The target is a thioesterase family protein from Desulfobacteraceae: MPLENTPFTQSIDIRFADTDANGHVFFANYLTYFDTAFLKYLDHISCSFDWFIQNNMNFYYVEACSQYKSALTYGDEILVSVTISKFGRTSFTIAFEGKHATSGRLAATGHIVAVVVDKATEAPVEIPEAFKIATRIAHQS

The starting binder is a nanobody: QVQLVETGGGLVQPGGSLRLSCTASGFAFSKYLSTWYRQAPGKQRELVAVILKDESDVNYTDSVRGRFTISRDNTKNMVYLQMNSLKPEDTAVYYCNVGDPNSWGQGTQVTVSS

Numbering runs sequentially along each chain, without an antibody scheme. The site spans two largely helical stretches of the target, around D43 to N55 and P128 to H139. At the start, binder L47 in the framework and V50, L52, D57 and N59 in CDR2 cover a hydrophobic patch formed by target I45, I133, A134 and I137. Binder L33 and K53 make backbone hydrogen bonds to target S46, and binder Y32 bonds to target D50. The CDR3 backbone bonds to target W51 and N55.

All structures here are computed, and each outcome is judged from the modelled interface rather than measured. Every trial modifies the best design so far, called the parent.

Trial 1. What do L52F in CDR2 and D100Y in CDR3 do together?

Prediction: The pair is harmful. Binder F52 keeps leucine's contacts with target I45, A134 and I137 but leaves S46. Binder Y100 only grazes target W51 and N55, losing the backbone hydrogen bond that D100 makes to N55. Either replacement could be responsible, and the starting design remains the parent.

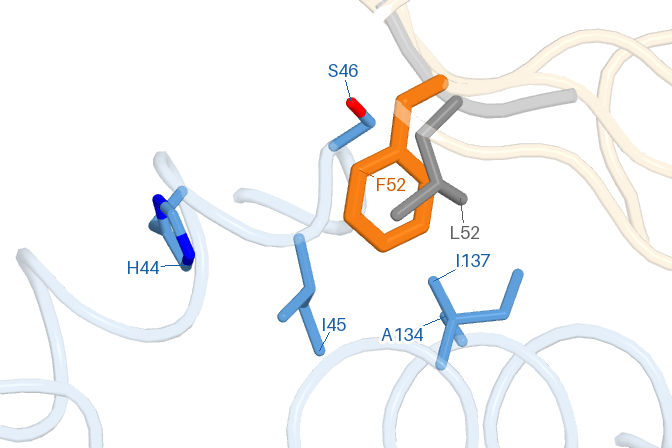
L52F is shown near target I45, S46, A134 and I137, with the old side chain gray, the new one orange and target residues blue. Each close-up shows one of several predicted models, with close polar atoms joined by dashes; a bond that most other predictions lack is treated as absent in the text.

Trial 2. How does L52E fare on its own?

Prediction: It strongly destabilizes the complex. Binder L52 lies against target I45, S46, A134 and I137, whereas the glutamate variant cannot be placed reliably. Burying a negative charge among mostly nonpolar side chains is a likely cause.

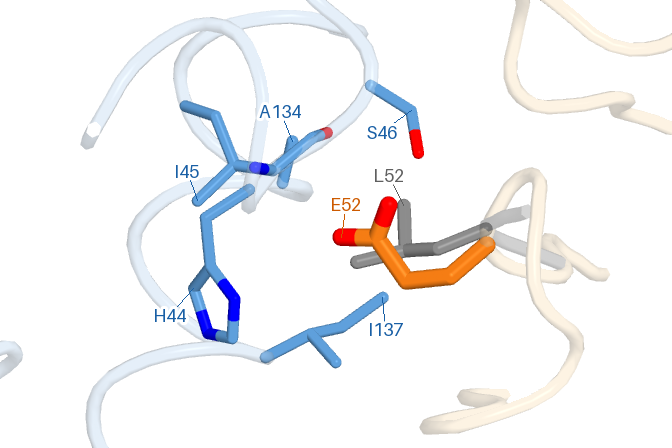
L52E, laid onto the parent's pose, appears with target I45, S46, A134 and I137.

Trial 3. What follows from D100N in CDR3?

Prediction: The replacement is helpful. Binder D100 rests against target N55 and bonds to it through the backbone; N100 keeps the packing and bonds through its side chain. An amide can both donate and accept hydrogen bonds, which may suit a neighbouring asparagine. Although binder L33 loses contact with target A130, D100N is carried forward.

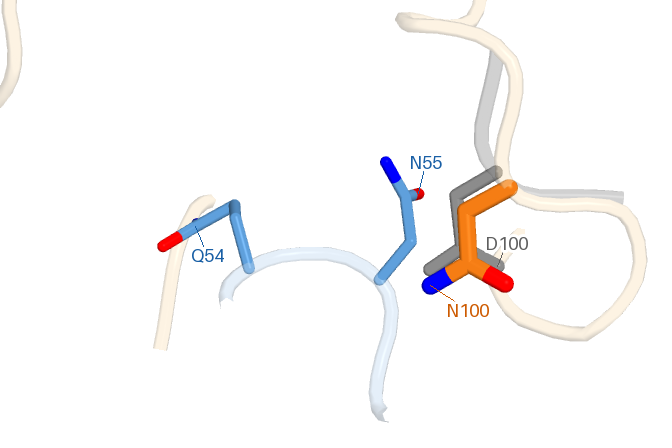
D100N is shown beside target Q54 and N55.

Trial 4. What happens next door in CDR3 with G99Y?

Prediction: The complex is greatly destabilized. Binder G99 only brushes target W51, P128 and A130. Tyrosine packs against target N55, M57 and P128, but the hydrogen bond from binder N100 to target N55 disappears. The ring may displace a loop that depends on glycine's small size or flexibility, outweighing the added packing.

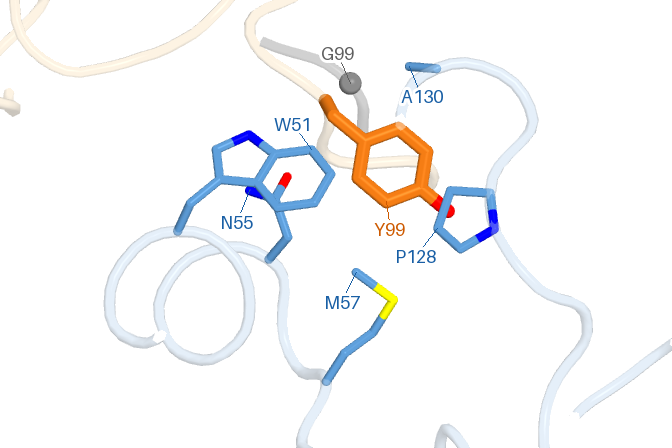
G99Y is shown among target W51, N55, M57, P128 and A130.

Trial 5. How does the complex respond to L33M in CDR1 with K53S in CDR2?

Prediction: Together they are very harmful. In the parent, binder L33 pairs backbone to backbone with target S46 and also touches C47 and W51. Binder K53 bonds to the target's D43 backbone and to S46, while lying along H44. The variant has no dependable modelled arrangement. Serine is probably too short to reach target D43, but its effect cannot be separated from methionine's.

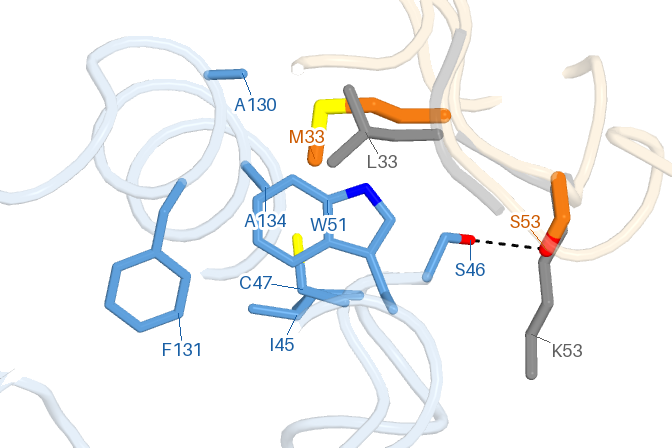
L33M and K53S are shown in a view of target I45, S46, C47, W51 and A130.

Trial 6. What does V50F do in CDR2?

Prediction: It is strongly destabilizing. Binder V50 sits against target I133, and with phenylalanine the nanobody's placement becomes uncertain. Both side chains are hydrophobic, so the likely problem is a lack of room for the ring.

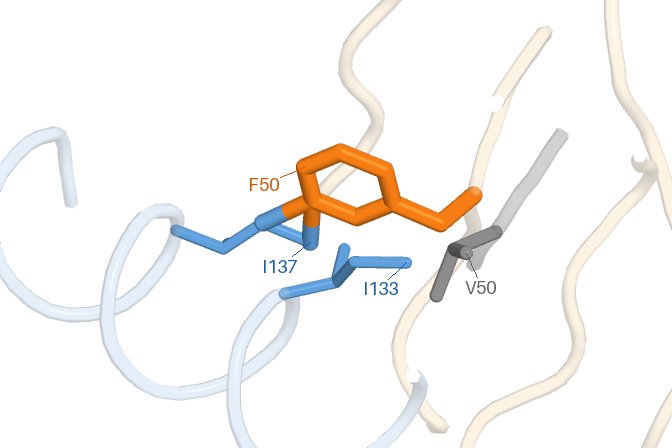
V50F is shown with target I133 and I137.

Trial 7. What is the effect of V58A in CDR2?

Prediction: This replacement is harmful. Valine and alanine alike make only glancing contact with target I137, while binder K53 loses its packing against target H44. The local contacts do not explain the result; valine may help support the loop's shape.

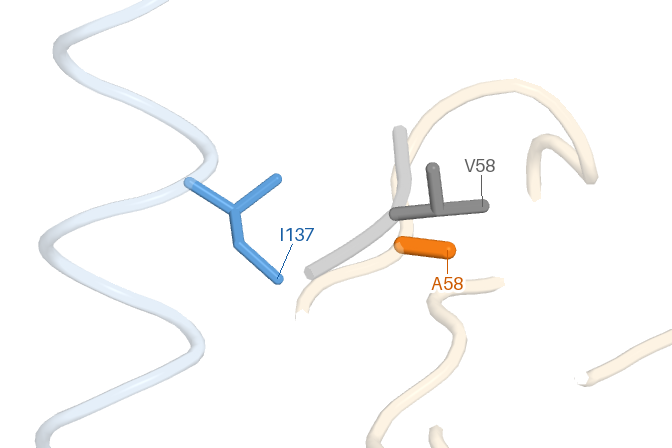
V58A is shown near target I137.

Trial 8. How does N59W in CDR2 affect the complex?

Prediction: It stabilizes the complex greatly. Like asparagine, tryptophan contacts target I133 and I137, but its broad ring probably covers these nonpolar side chains better than a small amide can. Nearby, binder L33 gains target A130, binder L47 gains target E129, and binder L52 trades target I45 for A138. The new parent carries N59W and D100N.

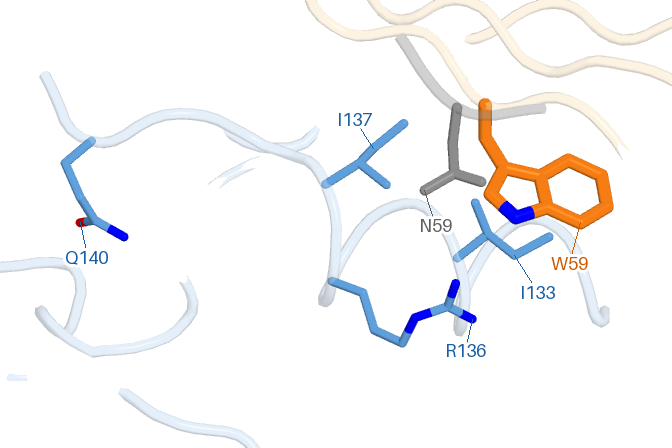
N59W is shown with target I133, R136, I137 and Q140.

Trial 9. What does V50W do in this parent?

Prediction: It is very harmful. Binder V50 touches target I133, but the tryptophan variant yields no trustworthy pose. Together with V50F, this suggests that position 50 is too confined for an aromatic ring, even though binder position 59 accepts one against the same isoleucine.

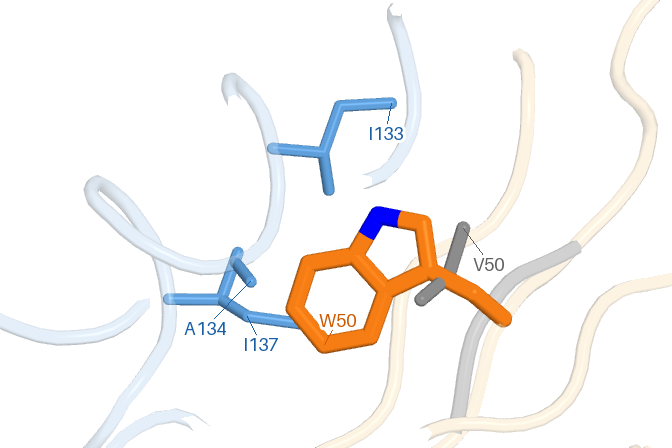
V50W, laid onto the parent's pose, appears with target I133, A134 and I137.

Trial 10. What comes of P101S in CDR3?

Prediction: The change is harmless, with no clear gain. Binder P101 touches target P128; serine instead lies against target N55 and makes a backbone hydrogen bond to it. Binder N100 loses its own packing there, so the changes may offset each other. The parent keeps proline.

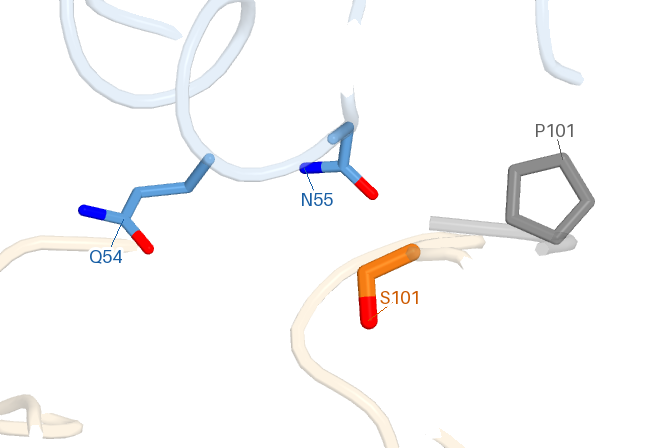
P101S is shown near target Q54 and N55, with the old binder laid onto the new pose.

Trial 11. How does D57Q in CDR2 compare with the parent?

Prediction: Stability is about the same. Glutamine preserves aspartate's hydrogen bonds to the backbone and side chain of target H139, though it no longer touches A138. Binder L33 also loses contact with target W51. A negative charge seems unnecessary here, and the parent is unchanged.

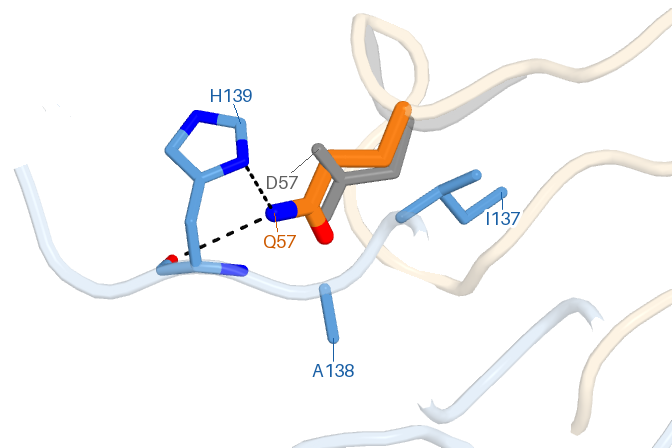
D57Q is shown beside target I137, A138 and H139.

Trial 12. What about D54Q in the same loop?

Prediction: It is neutral. Binder D54 both touches and hydrogen-bonds to target H139, while glutamine keeps only the packing. That bond apparently contributes little, perhaps because water competes for it. The replacement is not kept.

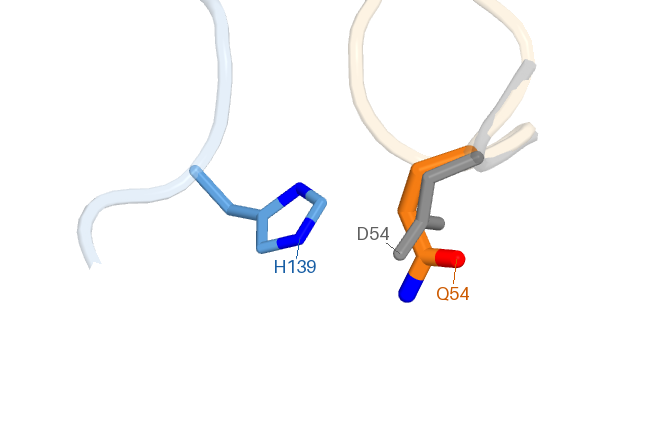
D54Q is shown with target H139.

Trial 13. What does L52M change in CDR2?

Prediction: It destabilizes the complex. Methionine retains target A134 and I137 and picks up I45, but gives up S46 and A138. Binder D57 also stops packing against target A138 and H139. Hydrophobicity alone seems insufficient, and leucine's branched shape may fit better than a flexible, unbranched chain.

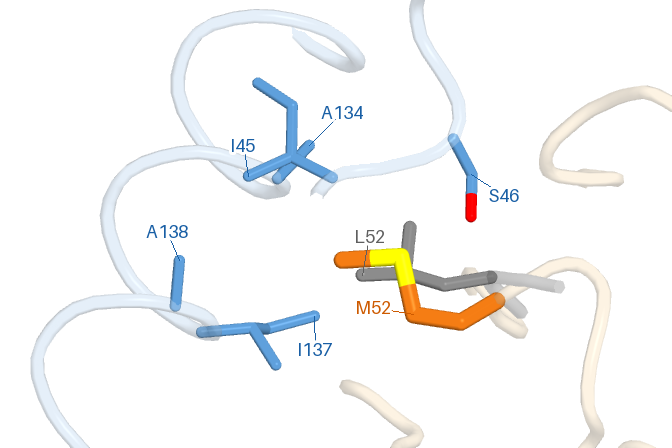
L52M is shown among target I45, S46, A134, I137 and A138.

Trial 14. How does D57S fare?

Prediction: It is harmless but brings no advantage. Serine rests against target I137, giving up aspartate's hydrogen bonds to target H139 and its packing with A138 and H139. Those interactions therefore look dispensable, or replaceable by the new contact. The parent retains D57.

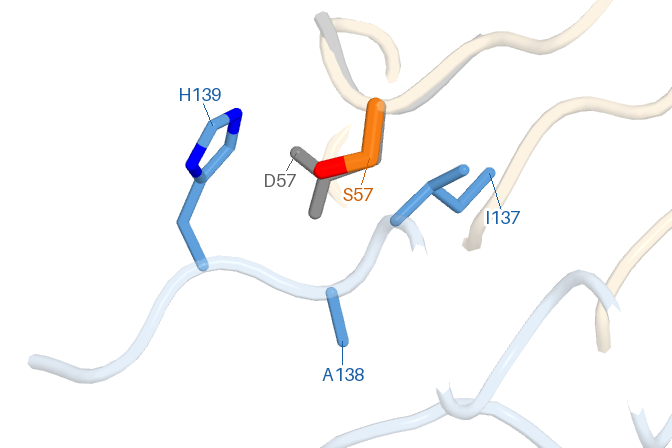
D57S is shown near target I137, A138 and H139.

Trial 15. What happens when D54P and W59N are combined in CDR2?

Prediction: The combination is strongly destabilizing. Proline loses the contacts of binder D54 with target H139 and scarcely reaches target S46, while binder D57 loses target A138. Binder N59 still touches target I133 and I137, as tryptophan does. Trial 8 isolates that difference, so removing the ring could account for the decline; proline's share is unknown.

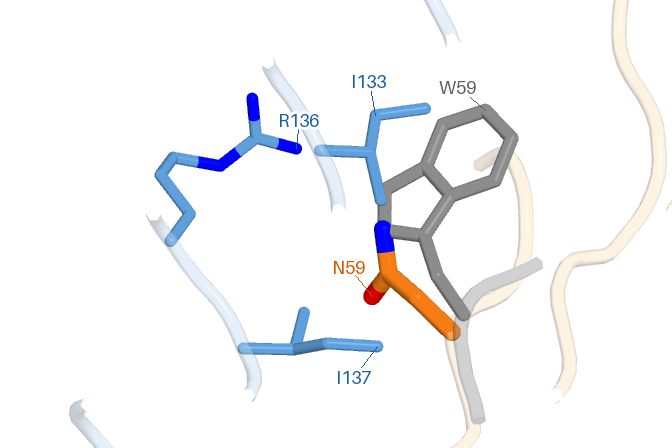
W59N is shown with target I133, R136 and I137.

Trial 16. What do A28P in CDR1 and V98R in CDR3 do together?

Prediction: The pair is helpful. Binder A28 has no lasting target contact, and proline just skims target D50. Binder R98 keeps valine's backbone bonds to target W51 and N55. It also packs against target Q54 and N55 and hydrogen-bonds to the Q54 backbone and to N55, while binder L33 loses target W51. Arginine's reach and hydrogen-bond donors plausibly suit this polar edge, but proline could also contribute by stiffening CDR1. Neither is tested alone, and both enter the parent.

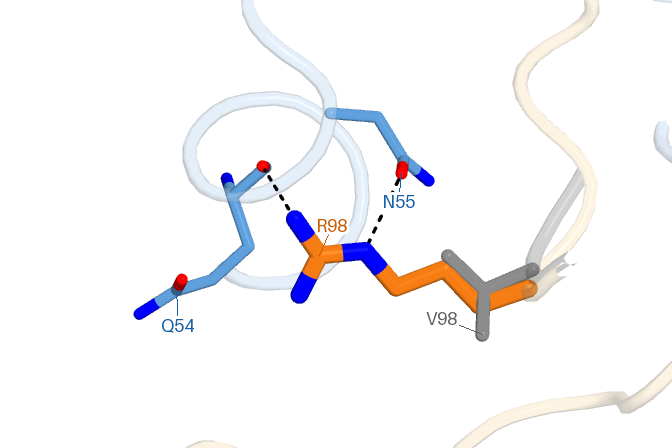
V98R is shown beside target Q54 and N55.

Trial 17. What follows from the charge reversal D54K in CDR2?

Prediction: The effect is negligible. Unlike aspartate, which bonds to target H139, lysine finds no steady partner. Binder L52 and D57 lose target A138, and D57 loses its bond to the target's H139 backbone. This end of the site again appears tolerant, and the parent stays as it is.

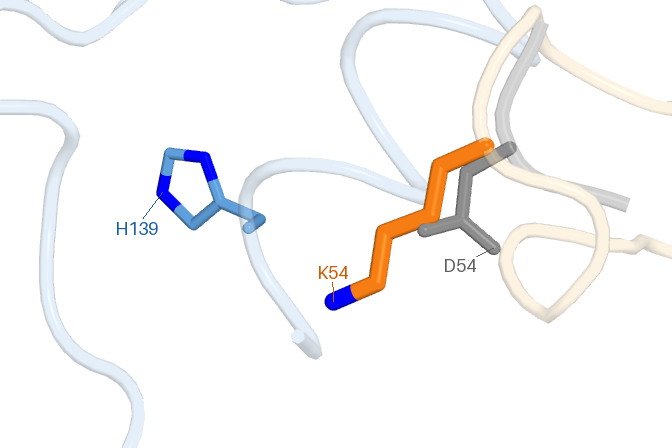
D54K is shown near target H139.

Trial 18. How does R98K in CDR3 compare?

Prediction: It is harmless, without improving on the parent. Lysine keeps arginine's hydrogen bonds to target W51, Q54 and N55 but loses the packing against Q54 and N55, while binder L33 regains target W51. Either long, positively charged donor seems to serve, and arginine is retained.

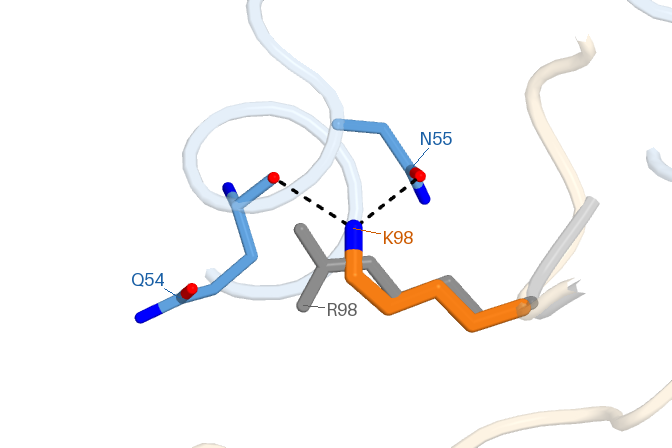
R98K is shown with target Q54 and N55.

The best design overall comes from trial 16 and carries A28P, N59W, V98R and D100N. It is predicted to form a much more stable complex than the starting nanobody, and its interface is modelled with confidence.

Its sequence is: QVQLVETGGGLVQPGGSLRLSCTASGFPFSKYLSTWYRQAPGKQRELVAVILKDESDVWYTDSVRGRFTISRDNTKNMVYLQMNSLKPEDTAVYYCNRGNPNSWGQGTQVTVSS

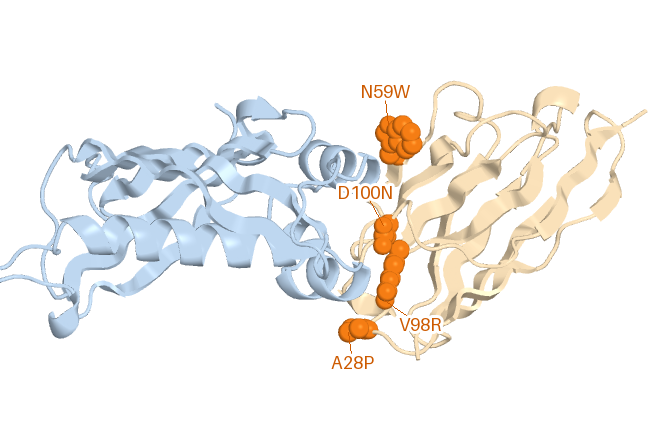
The whole final complex is shown with the target pale blue, the binder pale orange and the side chains that differ from the start as orange spheres.

Against this target, the predictions favor hydrophobic CDR2 side chains matched in size to the surface around target I133, A134 and I137. That means a broad tryptophan at binder position 59, a compact valine at 50 and a branched leucine at 52. They also favor keeping binder V58, and keeping L33 and K53, tested only as a pair, around target S46.

At target Q54 and N55, the predictions favor hydrogen-bonding partners: asparagine at binder position 100 and arginine or lysine at 98, both of the latter seen only alongside binder P28. Binder positions 54 and 57, near target H139, accept several polar side chains, and 101 accepts proline or serine. The replacements predicted to be worth avoiding are aromatic rings at binder position 50, glutamate or methionine at 52, alanine at 58, and tyrosine in place of glycine at 99.